User: The target is a sigma-70 family RNA polymerase sigma factor from Plesiocystis pacifica: MPMNYEMYPQLFVDGLQRKDPVVLDWVVRKYRLWAILEARRQGARADSEDIAHDAIMAVLEKPPIAAIERGIPMRAILCVKIYDRICINLLKQSRFAPLVHSFPQSGPGLQTALHHYDKYKKVRRAMDKLSTKDRELIEERYLGGKRAVEIADESHSPAAVRGGVFRAMKRLRRVVQLAS

The starting design is a 72-residue minibinder: DVEKFLKKIAKRLVKEVLENDYSEEEIEFQIALSAYLAQKYAEKNFGIPAQAGLFIFSYFREEVLKALKKKK

How does it sit on the target?

Advisor: All structures and binding effects here are computed, not measured. The binder uses three helices. Helix 1 lies against target F96 and L143, and its E16 pairs with target R141. Helix 2 sets F29 and L33 into a hydrophobic patch around target V123, M169 and L172. Helix 3 places L54, F55 and F57 along target Y83, F103 and Y120.

User: Each step makes substitutions in the parent sequence, the best binder so far. Should I9M+E16W+F29W+Q51E be avoided?

Advisor: Yes, predicted binding drops. E16W trades the salt bridge to target R141 for packing, while F29W reaches target V176 but leaves M169. Q51E shifts from target L90 to Y83, and I9M stays on target L143. Losing the charge pair may hurt, but no substitution is isolated.

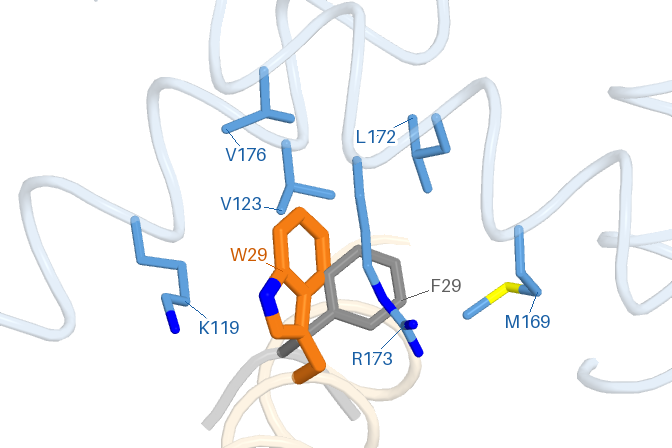
F29W is shown near target M169, L172 and V176, with the old side chain gray, the new one orange and target residues blue. Only one of the repeated predictions is pictured each time, with dashes for its possible hydrogen bonds; the text goes by what most predictions agree on, which may be fewer bonds.

User: Should E28Q go into affinity maturation?

Advisor: It is optional; predicted binding seems unaffected, so the parent sequence stays. On helix 2, glutamate forms a salt bridge with target K119 and a hydrogen bond with H115, whereas glutamine simply rests against K119. Those polar links apparently add little.

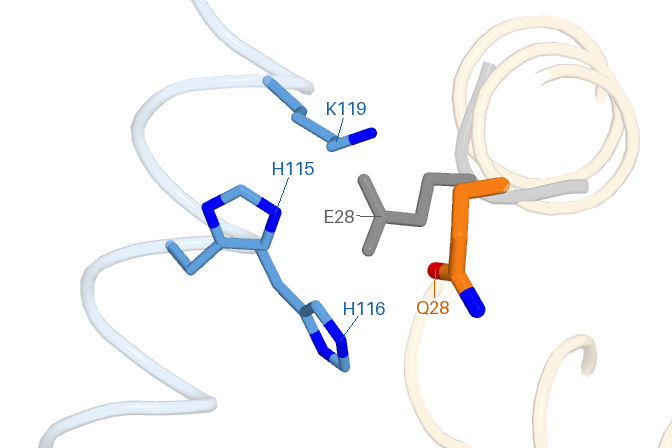
E28Q is shown with target H115, H116 and K119.

User: Report the expected outcome of E26K+L33Q+F55Y+R61Y.

Advisor: Binding is expected to be far weaker, and no reliable pose emerges. The old contacts suggest why: E26K puts a positive charge where glutamate pairs with target R173, and L33Q brings a polar amide to target M127, I138 and L172. Neither can be blamed separately from the two new tyrosines.

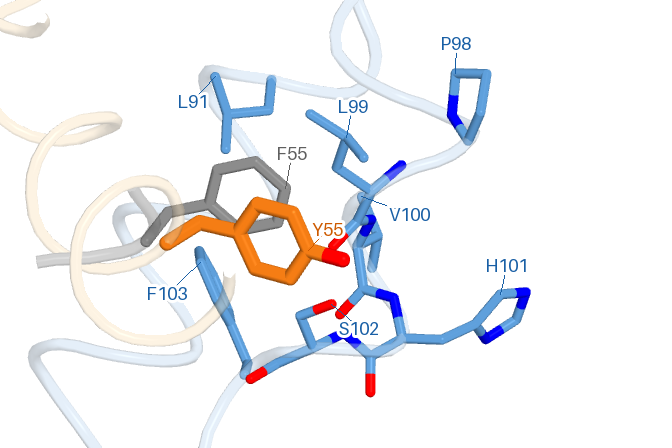
F55Y is overlaid on the parent's pose near target L99, V100 and F103.

User: What verdict would you give Y59K?

Advisor: Favourable; predicted binding goes up, and Y59K enters the parent sequence. The helix 3 tyrosine lies against target L99 and S102, while lysine only grazes S102. Elsewhere, binder I48 gains target L91, and binder E28 loses its salt bridge. These contacts do not clearly explain the gain.

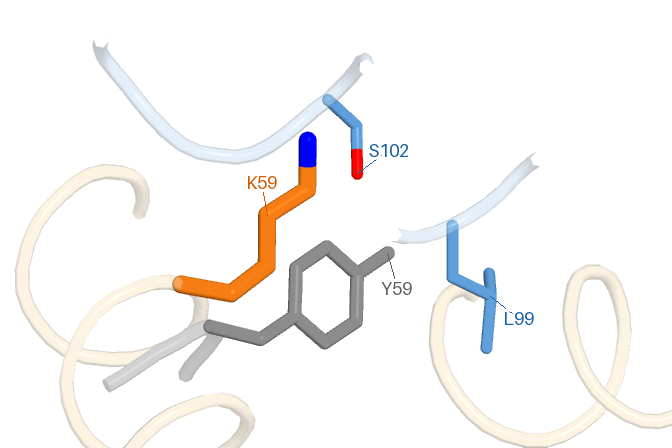
Y59K is shown with target L99 and S102.

User: State whether Q30M+A32I+Y36L+L54H is favourable or unfavourable.

Advisor: Strongly unfavourable in the prediction, which cannot place the binder with confidence. L54H puts a polar ring where leucine meets target Y83 and Y117, and A32I may crowd target V123. Y36L removes the ring lying on target R124 and M127, while Q30M alters a marginal contact. Their shares are unresolved.

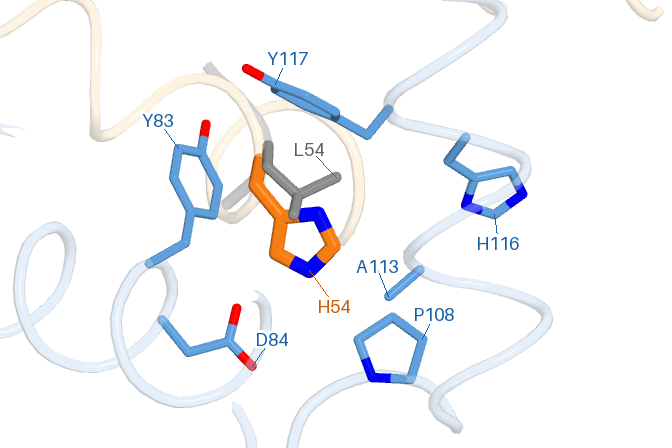
L54H is shown near target Y83, H116 and Y117.

User: Suppose P49I were introduced. What would happen?

Advisor: Binding is expected to weaken. Either residue touches target L90 from the loop before helix 3. Binder I48 loses target L91, although polar contacts appear elsewhere. Proline restricts the backbone, so it may hold this loop in a useful shape.

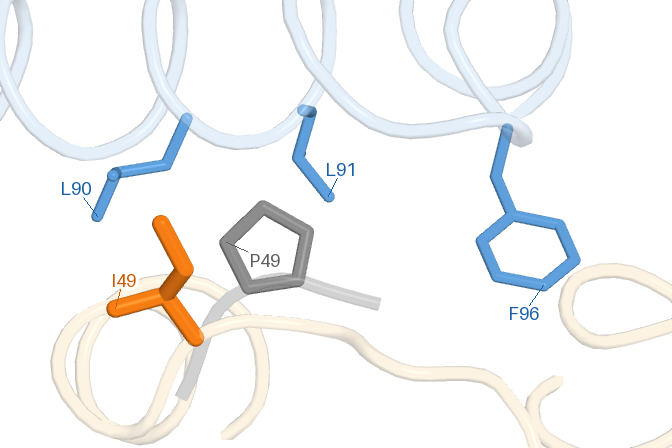
P49I is shown with target L90, L91 and F96.

User: Should F5H+Q30L+Q51N+K59E be avoided?

Advisor: Yes, predicted binding falls sharply, leaving the pose uncertain. Binder Q51 hydrogen-bonds to the backbone of target Q42, which the shorter asparagine might not reach. F5H makes a contact with target L143 more polar, K59E reverses a charge near target S102, and Q30L changes a glancing contact. Any of them could contribute.

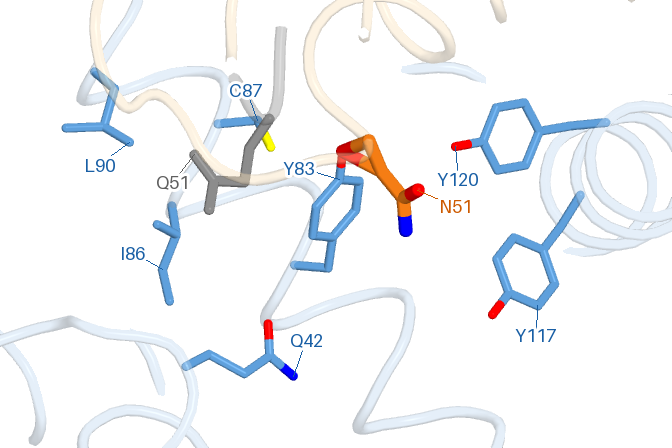
Q51N is shown near target Q42, Y83, I86 and L90.

User: Should I9Q+Y36H go into affinity maturation?

Advisor: Yes; the pair boosts predicted binding and joins the parent sequence. On helix 2, H36 keeps the tyrosine's packing against target R124 and M127, adds Y120 and hydrogen-bonds to R124. Binder Q39 also bonds to that arginine, and the backbone of binder A35 to target Y120. Binder position 9 only skims target L143 either way, so histidine seems the likelier cause, though this step cannot separate them.

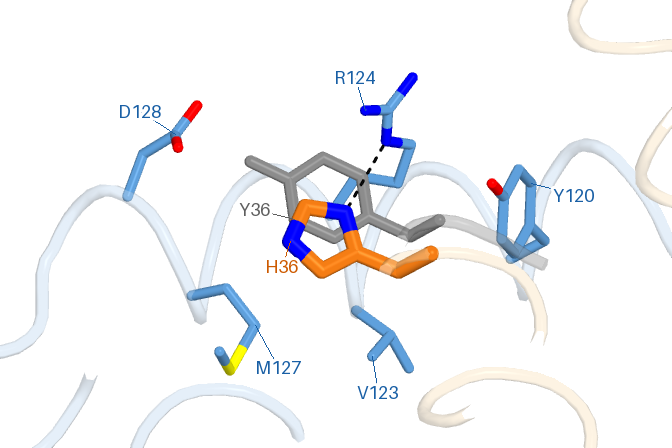
Y36H is shown near target Y120, R124 and M127.

User: Report the expected outcome of E26N+F57Y.

Advisor: Predicted binding is impaired relative to the parent sequence. E26N turns the salt bridge with target R173 into a hydrogen bond, and F57Y keeps target H116 and Y120 but loses Y117. Binder H36 also loses its bond to target R124. Either substitution could be responsible.

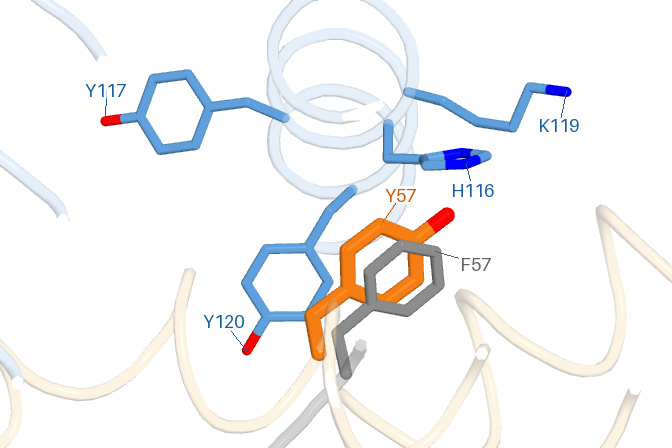
F57Y is shown with target H116, Y117, K119 and Y120.

User: What verdict would you give F29Y+L33W+E43Q+R61N?

Advisor: Very unfavourable; computed binding drops steeply, with no dependable pose. Binder L33 fits among target M127, I138, Y142 and M169, where tryptophan may be too large, and F29Y adds a hydroxyl next door. E43Q removes the charge that pairs with target R124, and R61N shortens the side chain reaching target H116.

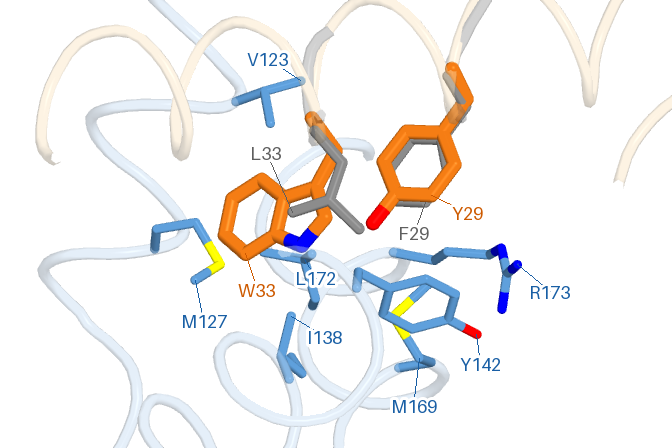
L33W+F29Y is overlaid on the parent's pose near target M127, I138, M169 and L172.

User: Is F55K favourable or unfavourable?

Advisor: Unfavourable, as modelled. On helix 3, phenylalanine touches target Y83, C87, L90, L99, V100 and F103. Lysine retains C87 and forms a salt bridge with target D84. The new charge pair apparently cannot repay the lost hydrophobic packing.

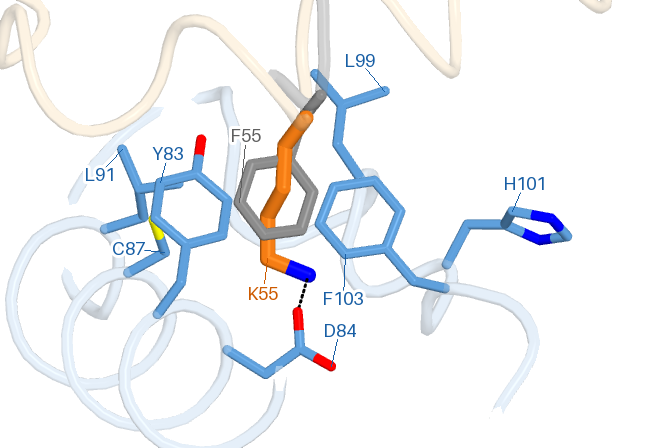
F55K is shown near target D84, C87, L99 and F103.

User: Suppose the binder carried E16Y+L37G+P49H+G53Y. What then?

Advisor: Binding is predicted to weaken greatly, and no pose can be trusted. L37G removes the side chain resting on target Y142 and L143, and glycine may loosen helix 2. E16Y forfeits the salt bridge to target R141, P49H replaces the loop proline, and G53Y adds bulk near target Y117. Each is a plausible cost.

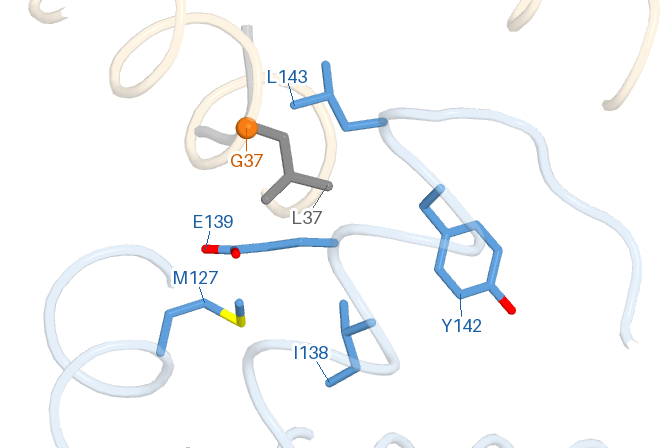
L37G is overlaid on the parent's pose near target E139, Y142 and L143.

User: Should F5L+A32T+K40T+E62D be avoided?

Advisor: Yes, modelled binding drops a long way. K40T loses the salt bridge to target E139, while F5L and E62D give up faint contacts. A32T still meets target Y120 and V123, but threonine suits helices less well than alanine. That might explain why nearby binder A35 and H36 lose their hydrogen bonds to the target.

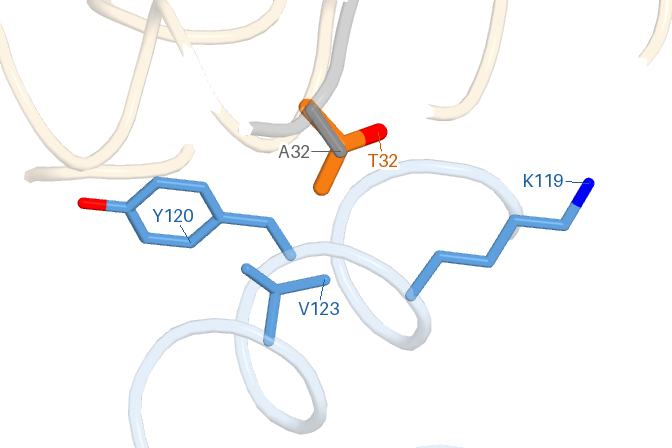
A32T is shown with target K119, Y120 and V123.

User: Does L37Q+K40Y+P49D+R61I belong in affinity maturation?

Advisor: No; it severely undermines predicted binding and leaves the binder's placement in doubt. L37Q brings a polar group to target Y142 and L143, and K40Y removes the charge facing target E139. P49D swaps the proline beside target F96 for an acid, while R61I cannot keep the side-chain hydrogen bond to target H116. The loss cannot be pinned on any one of them.

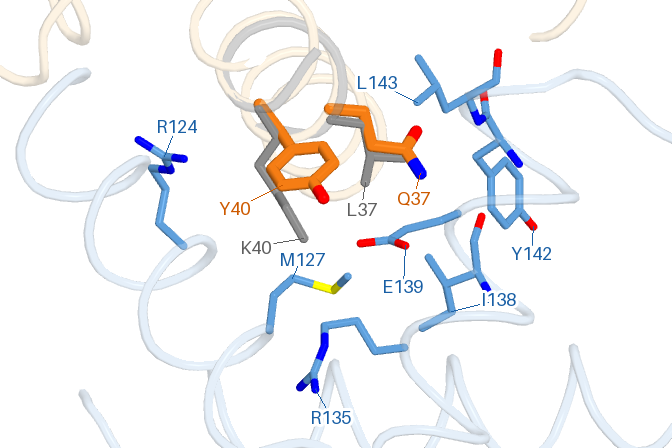
L37Q+K40Y is overlaid on the parent's pose near target R135, E139, Y142 and L143.

User: Report the expected outcome of L54F+S58D.

Advisor: Computed binding is greatly impaired relative to the parent sequence. L54F keeps its aromatic neighbours but loses target L114 and a backbone hydrogen bond to target Y117. One turn along helix 3, S58D sets a charge against target F103. Extra bulk or a poorly solvated carboxylate may shift the binder, since its H36 and Q39 also lose their bonds to target R124.

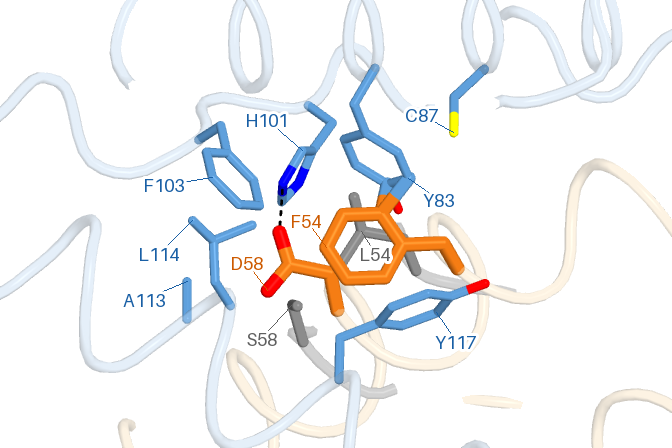
L54F+S58D is shown near target Y83, F103, L114 and Y117.

User: What verdict would you give F57Y alone?

Advisor: Unfavourable; predicted binding goes down. Tyrosine keeps the packing against target H116, Y117 and Y120 and adds a hydrogen bond to the H116 backbone. However, binder A35 and H36 lose their bonds to target Y120 and R124, just as with E26N+F57Y. Accommodating the hydroxyl may disturb helix 2, which could also account for that pair's result.

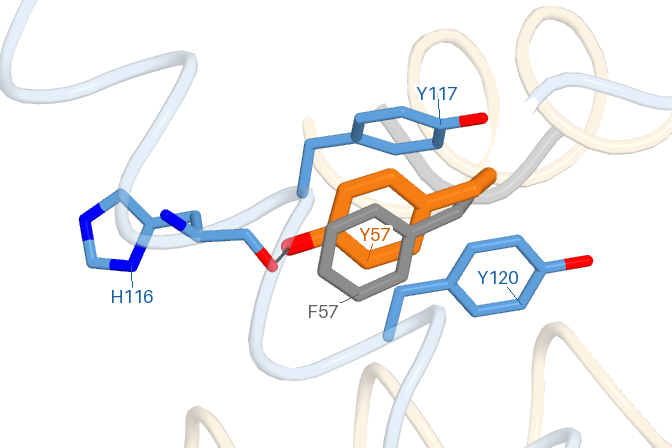
F57Y is shown with target H116, Y117 and Y120.

User: State whether E26N+K44E+A52M+F55I is favourable or unfavourable.

Advisor: Favourable in the prediction, so all four enter the parent sequence. F55I gives up most of the ring's contacts, keeping target V100. A52M turns a glancing contact into packing against target L90, F96 and V100, so methionine may fill space that phenylalanine vacates, a compensation F55K lacks. E26N still reaches target R173 through a hydrogen bond, and K44E makes no lasting contact before or after. Binder E19 also gains a salt bridge to target R147. The credit belongs to the set.

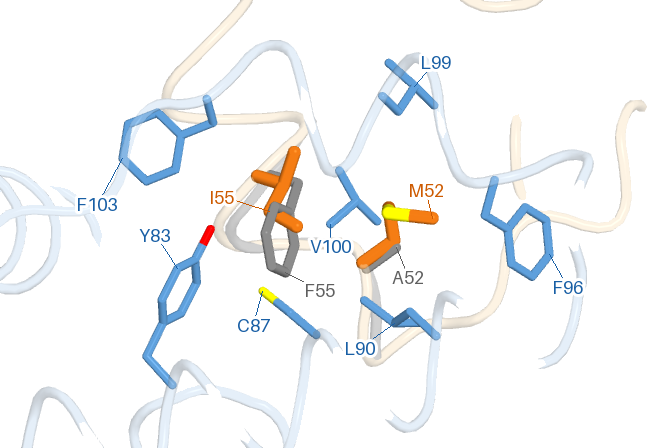
F55I+A52M is shown near target L90, F96, V100 and F103.

User: Suppose H36Y were introduced. What would happen?

Advisor: Binding is expected to weaken, so histidine stays. Tyrosine lies against the same target residues, Y120, R124 and M127, but lacks the hydrogen bond to R124, and binder Q39 loses that arginine too. This reversal isolates position 36 and suggests that the smaller ring helps by supporting these polar contacts.

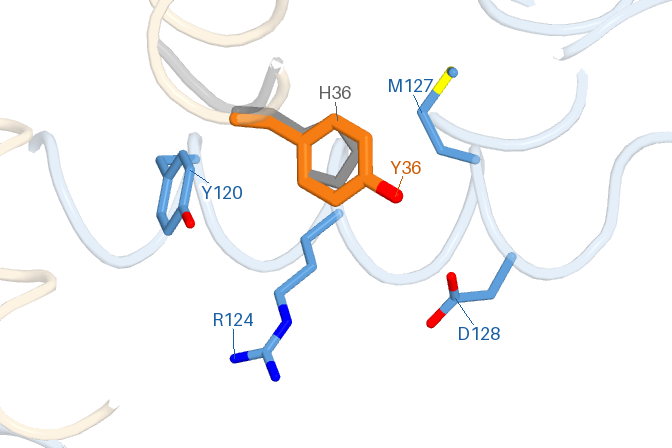
H36Y is shown with target Y120, R124, M127 and D128.

User: Which design is best overall?

Advisor: It carries I9Q+E26N+Y36H+K44E+A52M+F55I+Y59K and is predicted to bind far better than the start, with a confidently modelled interface. Its sequence is: DVEKFLKKQAKRLVKEVLENDYSEENIEFQIALSAHLAQKYAEENFGIPAQMGLIIFSKFREEVLKALKKKK

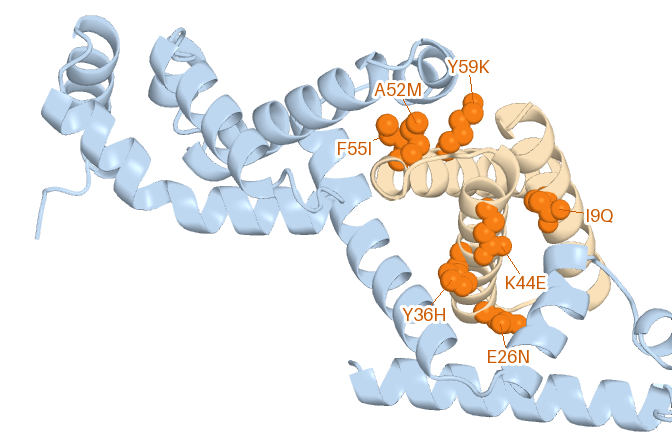
The final complex is shown with the target pale blue, the binder pale orange and side chains that differ from the start as orange spheres.

User: What does this target want from a binder?

Advisor: The predictions favour a closely fitted hydrophobic face with polar contacts around it. On helix 2, binder F29, L33 and L37 cover the surface formed by target M127, Y142, L143, M169 and L172. Histidine is preferred to tyrosine at binder position 36, where it joins Q39 and E43 around target R124.

On helix 3, binder M52 with I55 suits the patch at target L90, F96 and V100, while binder L54 and F57 meet target Y117 and its neighbours. Single substitutions support proline at binder position 49, phenylalanine over tyrosine at 57 and lysine over tyrosine at 59, and argue against lysine at 55.

The predictions also discourage polar residues at binder positions 33, 37 and 54, extra bulk at 32, 33 and 54, and losing the salt bridges of binder E16 and K40. Those warnings are less certain, because each comes from substitutions made together.